# Reshaping a minibinder against a DUF6266 protein

The target was a DUF6266 family protein from Pedobacter panaciterrae: MVYSRGHVVTPDGIQISSAEGKITFTWLPQKQSTYCQFTDLASFLVYNPEKERAVISQGKVNRYAQNFAMEIPADHLGDTVHYYISFASANGKLQGDSLYVGEKRWGNALYFAIYGRKKH

The starting design was an 87-residue minibinder: QSPSENMLVSVLLKLVRKLRRVAEKQGASKEVYRAIDEFERAVKERDARMIGYAAKALEALYDEGLDFGPDIEVEKNGDTFTVDLKN

Co-folded model of the target and the binder:
Amino acid sequence: MVYSRGHVVTPDGIQISSAEGKITFTWLPQKQSTYCQFTDLASFLVYNPEKERAVISQGKVNRYAQNFAMEIPADHLGDTVHYYISFASANGKLQGDSLYVGEKRWGNALYFAIYGRKKH
Amino acid sequence: QSPSENMLVSVLLKLVRKLRRVAEKQGASKEVYRAIDEFERAVKERDARMIGYAAKALEALYDEGLDFGPDIEVEKNGDTFTVDLKN
């Protein structure tokens, strides 16, 4: 068994929300420890099976940022899209498990929400 | 074997095959092949870290300046790759 696999701690309270044609990931603060560092870098994968299209972002934000926003391709409207996140150590030597965040159908609800600010 | 994990594995296996074709057609460096091999192993073993390996492989091919078309449509905007696997 490869013990370096999955050592980096997965995010707590991972959520997705949408506004203005963007998807935003948010997560809760976590205490630093051997496998949970503020400098751990996030990777995101967004998959649209209807289009067979993946959006992959790596290294733009660290765990300390607690949020990341990315654009939603316009042709994703009407499709169900799936979201994943993972963290890795800043030096790239340790990686954490890929976490399925959830799915979201982008459609009329997103259209209406984009015009008005989404309230919590 | 959750449906969400099966879906991730399926899409990433397709990506592995397309990246390898790109690398083979253009005579990629050993560093690119190593990144693809690590990625493929992670996906085939259902390693939970497979998204990280996918991102590293894409970055390796991109940094080497390889032309992804016509095998894959890849667009890079900042640190984000958009990959069309339909072709």

The site was the face and edge of a sheet, with nearby loops. Binder helices 1 and 3 lay across target Leu45, Tyr47 and Tyr84, and the loop before helix 3 met target Ser98. Binder strand 2 and the tail after it paired, backbone to backbone, with target Glu52, Ala54, Ile56 and Gln58.

Every verdict on binding came from a predicted interface score, and the structures too were computed, not measured. Each mutant was built on the best design so far, the working design, and compared with it. I will label target residues as such; all others are the binder's.

## The loops and the strand edge

The first mutant changed Ala48 to Glu, Asp79 to Glu and Leu85 to Ala. The old residues made backbone hydrogen bonds to target Ser98, Gln58 and Glu52, respectively. It ranked far worse. No reliable pose emerged, so the cause stayed uncertain, though Glu48 may have put unwelcome negative charge beside target Asp97.

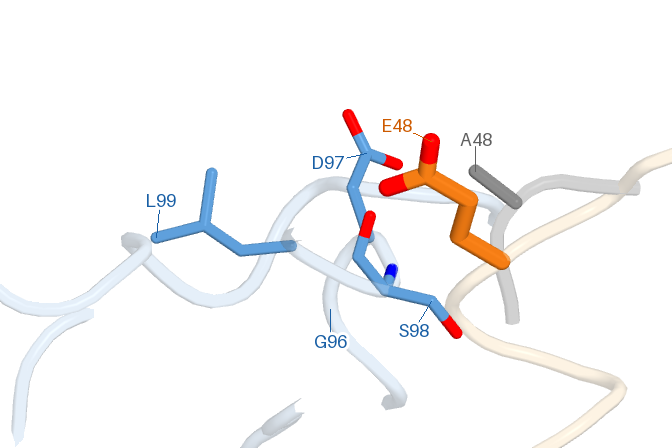
Ala48 to Glu, laid onto the earlier pose near target Asp97 and Ser98, with the old side chain gray, the new one orange and target residues blue. Here and below, any dashes link polar atoms that lie close in one sampled model; only those that persist from model to model count as bonds in the text.

Next came Glu45 to Asp and Arg49 to Ser. Glu45 had grazed target Arg5, while Arg49 sat near that same positive charge and rested on target Gln95. This mutant came out ahead in the prediction and became the working design. Asp45 made no lasting contact, Ser49 brushed target Ser86 and Ala88, and the binder's Leu8 and Ala48 reached target Leu99. Eased repulsion may have helped in this pose, but neither change was tested alone.

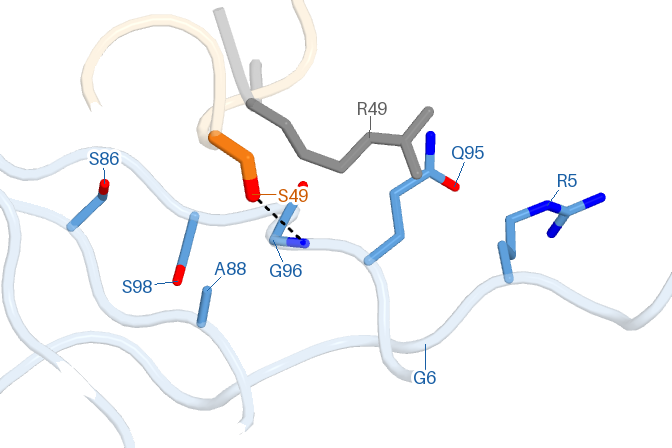
Arg49 to Ser, with target Arg5, Ser86, Ala88 and Gln95.

Leu8 to Arg was paired with Gly52 to Glu. Leu8 had lain against target Leu45, Tyr84 and Leu99, and Gly52 hardly reached target Ser43 and Gln58. Predicted affinity fell. Arg8 hydrogen-bonded to target Ser98 but lost target Leu99, while Glu52 leaned on target Gln58. A charge probably suited that greasy patch less well than leucine.

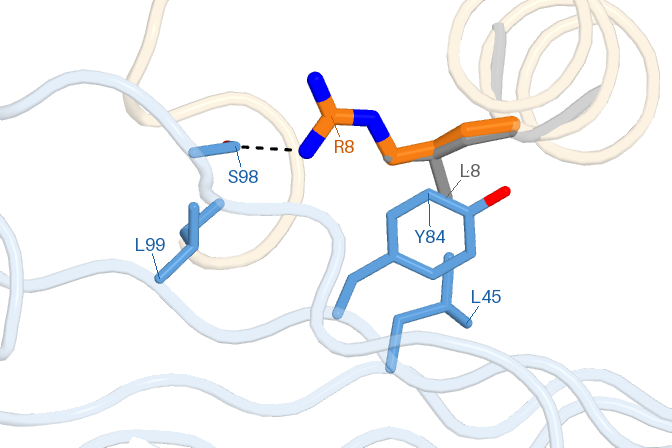
Leu8 to Arg, with target Leu45, Tyr84, Ser98 and Leu99.

Then came Lys56 to Ala, Phe81 to Ser and Asp84 to Tyr. Lys56 had skimmed target Gln58, Phe81 paired with the backbone of target Ile56, and Asp84 formed a salt bridge with target Arg53. The set was computed to be unfavorable. The pose moved, Ser81 paired with target Gln58 instead, and Tyr84 met target Val55. Altered strand pairing or the lost salt bridge could explain it.

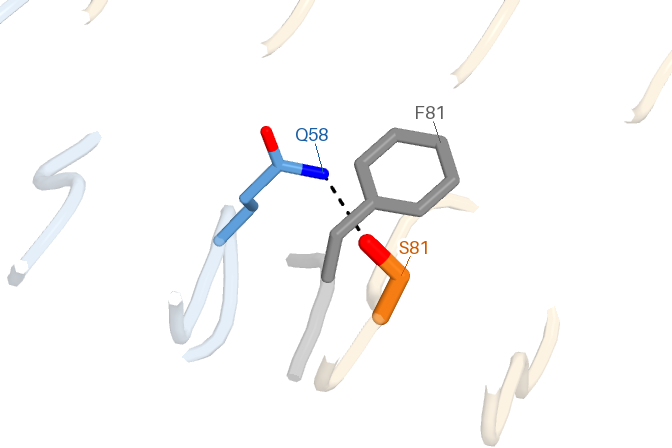
Phe81 to Ser beside target Gln58, with the old binder laid onto the new pose.

## The helices on the sheet face

Another mutant combined Met7 to Leu, Leu8 to Gln and Val83 to Ser. Met7 had covered target Tyr47, Pro49 and His82, Leu8 sat on the patch around target Leu45, and Val83 paired with target Ala54. It was far inferior by the score. The binder could not be placed with confidence; perhaps two polar replacements removed too much hydrophobic surface.

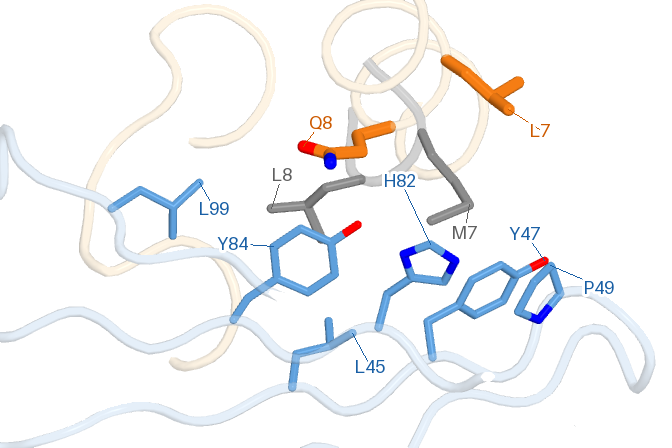
Leu8 to Gln and Met7 to Leu, laid onto the earlier pose near target Leu45, Tyr47 and Tyr84.

Gly52 to Glu returned, now with Lys56 to Gln. Both old residues had only grazed target Gln58. The ranking stayed about level. The new side chains also made glancing contacts, suggesting that Arg8 had been the liability when Glu52 first appeared.

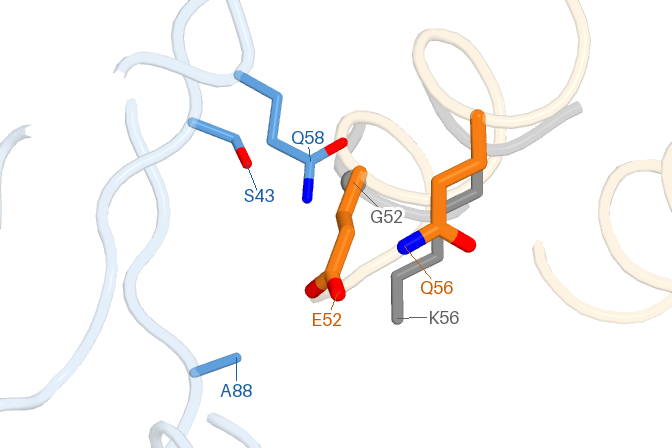
Gly52 to Glu and Lys56 to Gln, with target Ser43, Gln58 and Ala88.

The next changes were Leu8 to Met, Ile51 to Val and Lys86 to Asn. Leu8 and Ile51 had shared target Leu45 and Tyr84, with Ile51 also meeting target Ser43; Lys86 lay along target Lys51 and Glu52. The mutant came out behind in the prediction. Met8 kept its partners, but Val51 retained only target Leu45, and Asn86 only target Glu52. The shorter valine probably left space unfilled.

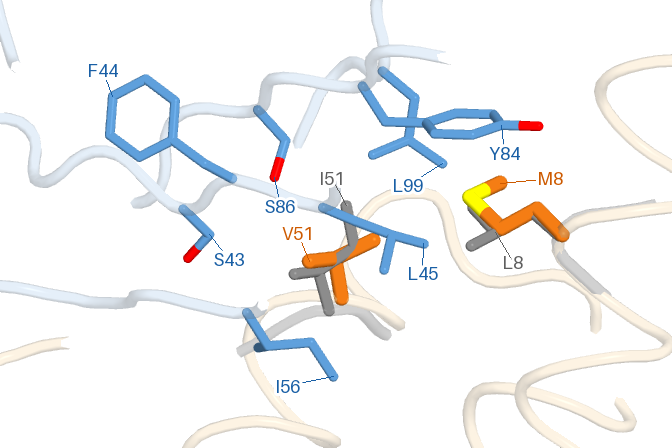
Ile51 to Val and Leu8 to Met, with target Ser43, Leu45, Tyr84 and Leu99.

Ala48 to Tyr came with Asp84 to Ser. Ala48 had nestled against target Asp97, Ser98 and Leu99, and Asp84 bridged to target Arg53. Predicted affinity hardly moved. Tyr48 kept that loop packing and Ser84 gave up the bridge, which therefore looked dispensable.

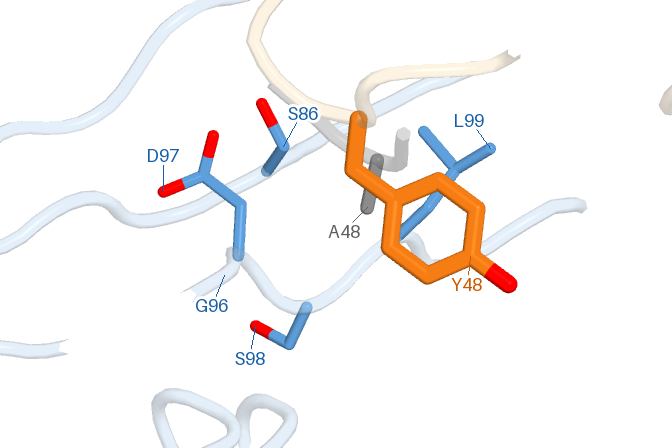
Ala48 to Tyr, with target Asp97, Ser98 and Leu99.

Arg41 to Ala, Ile51 to Met and Leu58 to Arg followed. Arg41 had no stable target partner, Ile51 sat on target Ser43, Leu45 and Tyr84, and Leu58 brushed target Ile56. This was computed to be strongly unfavorable. In a shifted pose, Met51 lay on target Ile56 and Gln58, Arg58 held no contact, and helix 1 was rearranged around target Tyr84. Disturbed hydrophobic packing seemed likely, though no single change could be blamed.

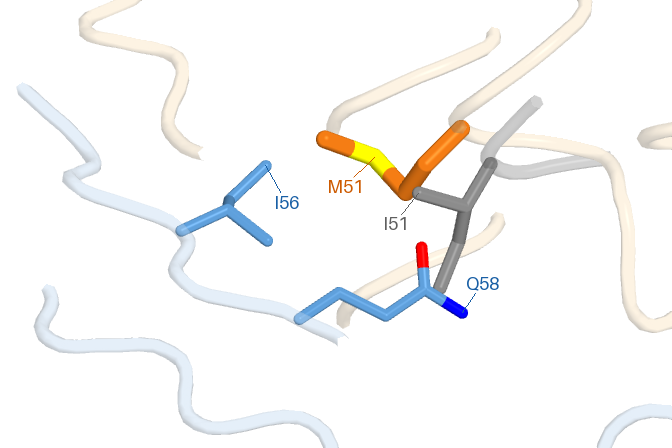
Ile51 to Met near target Ile56 and Gln58, with the old binder laid onto the new pose.

One mutant carried Met7 to Val, Gly52 to Gln and Lys86 to Asn. Met7 had spanned target Tyr47, Pro49 and His82, Gly52 was marginal, and Lys86 touched target Lys51 and Glu52. It ranked about the same. Val7 kept only target Tyr47, Gln52 stayed marginal and Asn86 kept target Glu52, so the lost contacts apparently mattered little here.

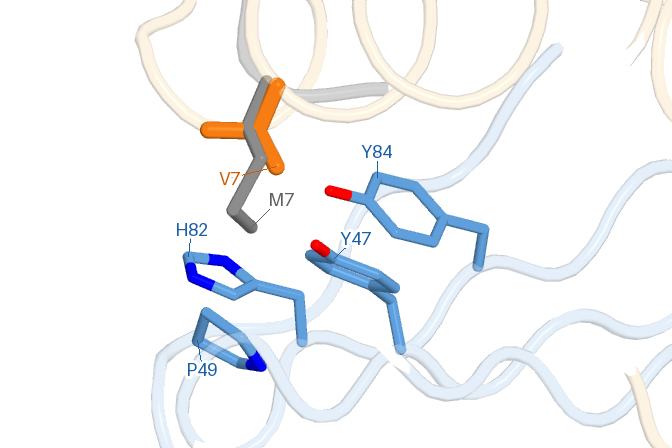
Met7 to Val, with target Tyr47, Pro49 and His82.

## Helix 3 and the rim of the site

Lys56 to Ala and Lys86 to Asp removed two positive charges, one near target Gln58 and one against target Lys51 and Glu52. The prediction was essentially a tie. Asp86 still touched target Glu52 despite their like charges, perhaps because water screened them at the tail.

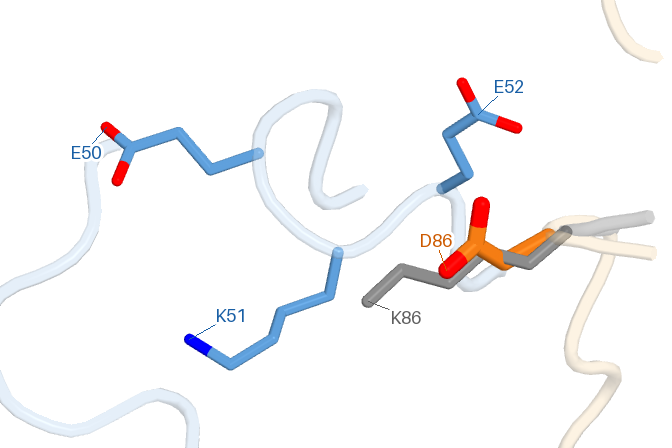
Lys86 to Asp, with target Glu50, Lys51 and Glu52.

Within helix 3 came Ile51 to Leu and Ala55 to Gly. Ile51 had contacted target Ser43, Leu45 and Tyr84, and Ala55 pressed on target Gln58. Predicted affinity rose, and this became the working design. Leu51 kept those partners and added target Ile85 and Leu99. Gly55 made only light contact, while Leu58 settled on target Ile56 and Glu59 bonded with target Gln58 and Lys60. Leucine, branching farther from the backbone, may have fitted better, although glycine could also have let the helix approach.

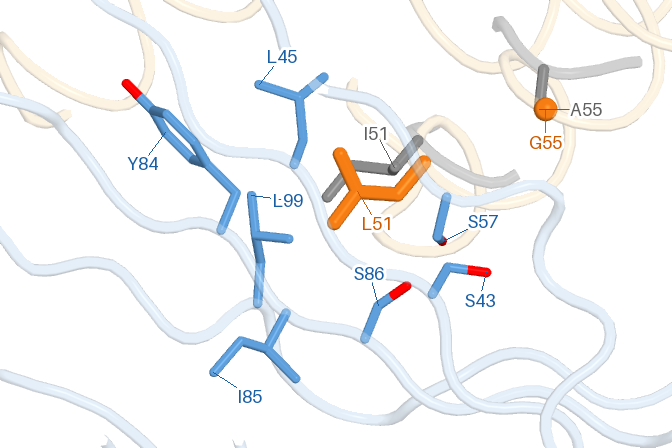
Ile51 to Leu and Ala55 to Gly, with target Leu45, Ser57, Tyr84, Ile85 and Leu99.

Met7 to Ile and Glu59 to Lys were tried next. Met7 had rested on target Tyr47, Pro49 and His82; Glu59 had its hydrogen bond to target Gln58 and salt bridge to target Lys60. The mutant came out far behind in the prediction. Ile7 held only target Tyr47, Lys59 lost both partners, and Asp79 lost its backbone pairing. Since valine at 7 had been tolerated with similar losses, the charge reversal near target Lys60 was the likelier cause.

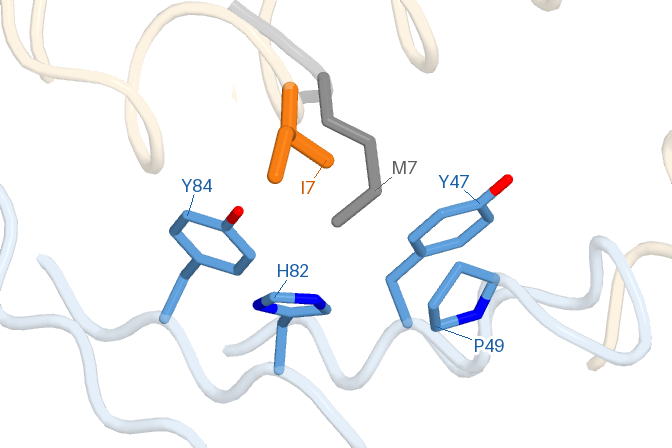
Met7 to Ile, with target Tyr47, Pro49 and His82.

Val11 to Lys was joined by Val83 to Ile. Val11 had leaned on target Tyr47, and Val83 paired with target Ala54. Predicted affinity fell sharply. Lys11 formed a salt bridge with target Glu52, but the binder shifted and Met7 left target Tyr47. Ile83 kept its pairing and added target Ile56, so I suspect the lysine displaced helix 1.

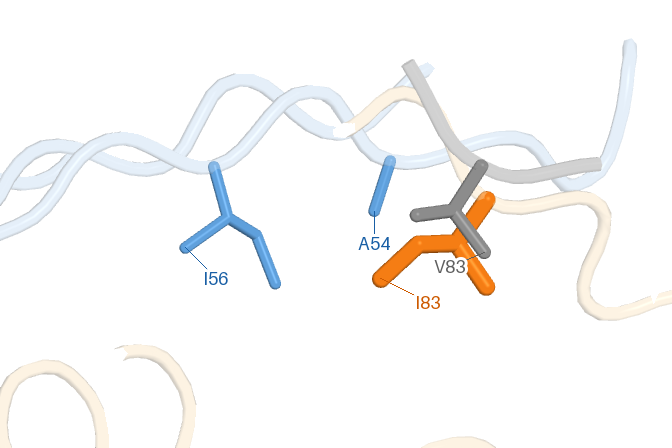
Val83 to Ile, with target Ala54 and Ile56.

Ser49 to Arg, Gly55 to Ala and Glu59 to Gln came together, the first two restoring starting residues. Ser49 had skimmed target Ala88, Gln95 and Gly96, Gly55 grazed the target's edge strand, and Glu59 held target Gln58 and Lys60. The mutant was superior by the score and became the working design. In a new pose, Arg49 lay against target His7, Gln95 and Gly96, while Ala55 and Gln59 both hydrogen-bonded to target Gln58. These contacts may have outweighed the lost salt bridge; arginine's value at 49 apparently depended on its surroundings.

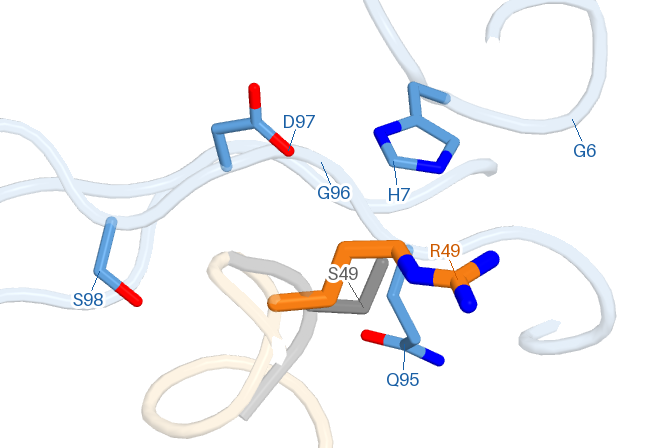
Ser49 to Arg near target His7, Gln95 and Gly96, with the old binder laid onto the new pose.

## Strand 2 and the surrounding contacts

Phe68 to Leu accompanied another try of Val83 to Ile. Phe68 had no lasting target contact, and Val83 still paired with target Ala54. The pair was computed to be about neutral. Leu68 stayed off the interface, and Ile83 again reached target Ile56, suggesting room for the extra carbon but little reward.

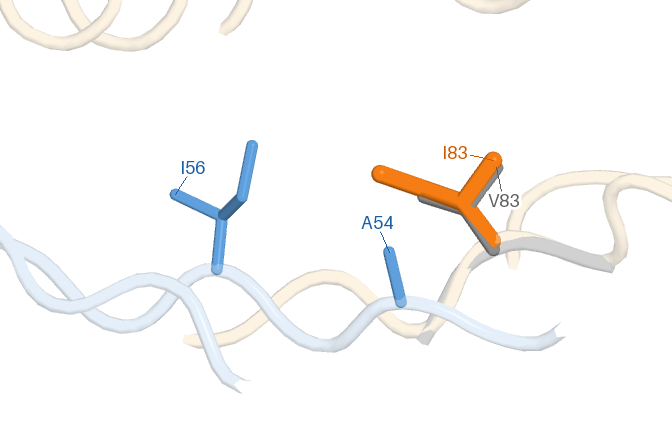
Val83 to Ile, beside target Ala54 and Ile56.

Ser4 to Phe and Ala48 to Asn altered residues whose backbones hydrogen-bonded to target Tyr84 and Ser98, respectively. The ranking scarcely changed. Both new residues kept those bonds and their packing partners, as might be expected where the main chain does the bonding.

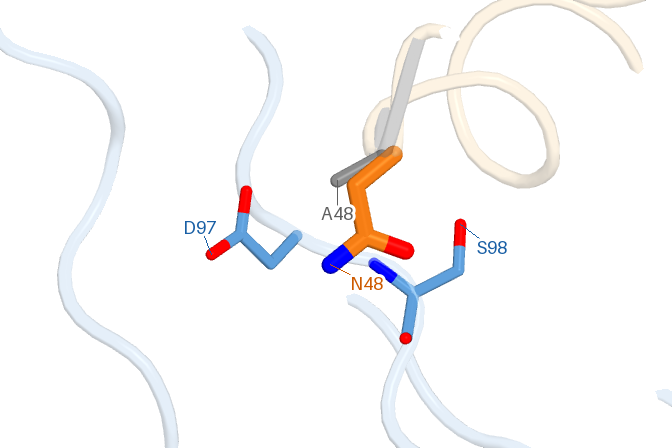
Ala48 to Asn, with target Asp97 and Ser98.

With Thr82 to Trp and Lys86 to Glu, the old contacts were target Arg53 and Glu52, respectively. Predicted affinity held roughly steady. Trp82 lay on target Val55 and Pro73 instead, and Glu86 stayed against target Glu52, which gained a salt bridge from Lys14. One set of contacts seemed to substitute for another.

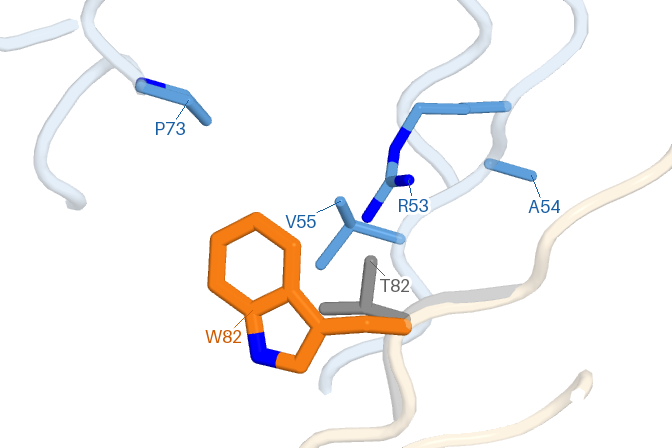
Thr82 to Trp, with target Arg53, Val55 and Pro73.

Leu51 to Ile was combined with Val83 to Ile. Leu51 had fitted against target Leu45, Tyr84, Ile85 and Ser86, and Val83 paired with target Ala54. The mutant ranked far worse. Ile51 no longer reached target Ile85 or Ser86, Ala55 lost its hydrogen bond, and Leu58 left target Ile56, which Ile83 now touched. Because Ile83 had been tolerated in this same working design, the branching at 51 was the probable cause.

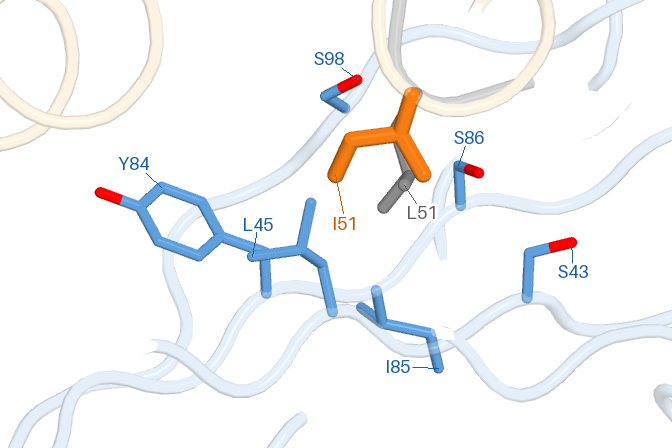
Leu51 to Ile, with target Leu45, Tyr84, Ile85 and Ser86.

## The whole interface

The best design overall came from the mutant with Ser49 to Arg, Gly55 to Ala and Glu59 to Gln. It ranked far better than the start, with a confidently predicted interface. Its net changes were just Glu45 to Asp, Ile51 to Leu and Glu59 to Gln.

Its sequence was: QSPSENMLVSVLLKLVRKLRRVAEKQGASKEVYRAIDEFERAVKDRDARMLGYAAKALQALYDEGLDFGPDIEVEKNGDTFTVDLKN

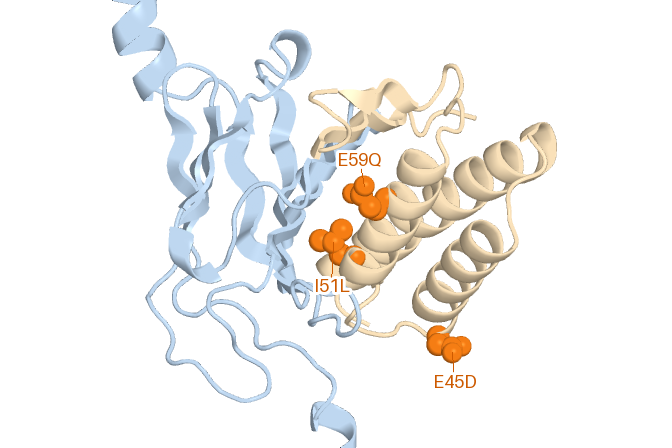
The final complex, with the target pale blue, the binder pale orange and side chains that differ from the start as orange spheres.

So what did this target want? The predictions favored hydrophobic cover for target Leu45, Tyr47 and Tyr84: nonpolar side chains at binder positions 7, 8 and 11, and leucine at 51. Along helix 3, they favored a small residue at 55, leucine at 58, and glutamine or glutamate at 59 to hydrogen-bond with target Gln58. They also favored intact backbone bonds from 48, 79, 81, 83 and 85, while tolerating varied side chains at 4, 52, 56, 82, 84 and 86.

They disfavored mutants carrying positive charge at 8, 11, 58 or 59, glutamate at 48, serine at 81 or 83, or valine, methionine or a return to isoleucine at 51. Those changes all came with others, so each warning remains an inference.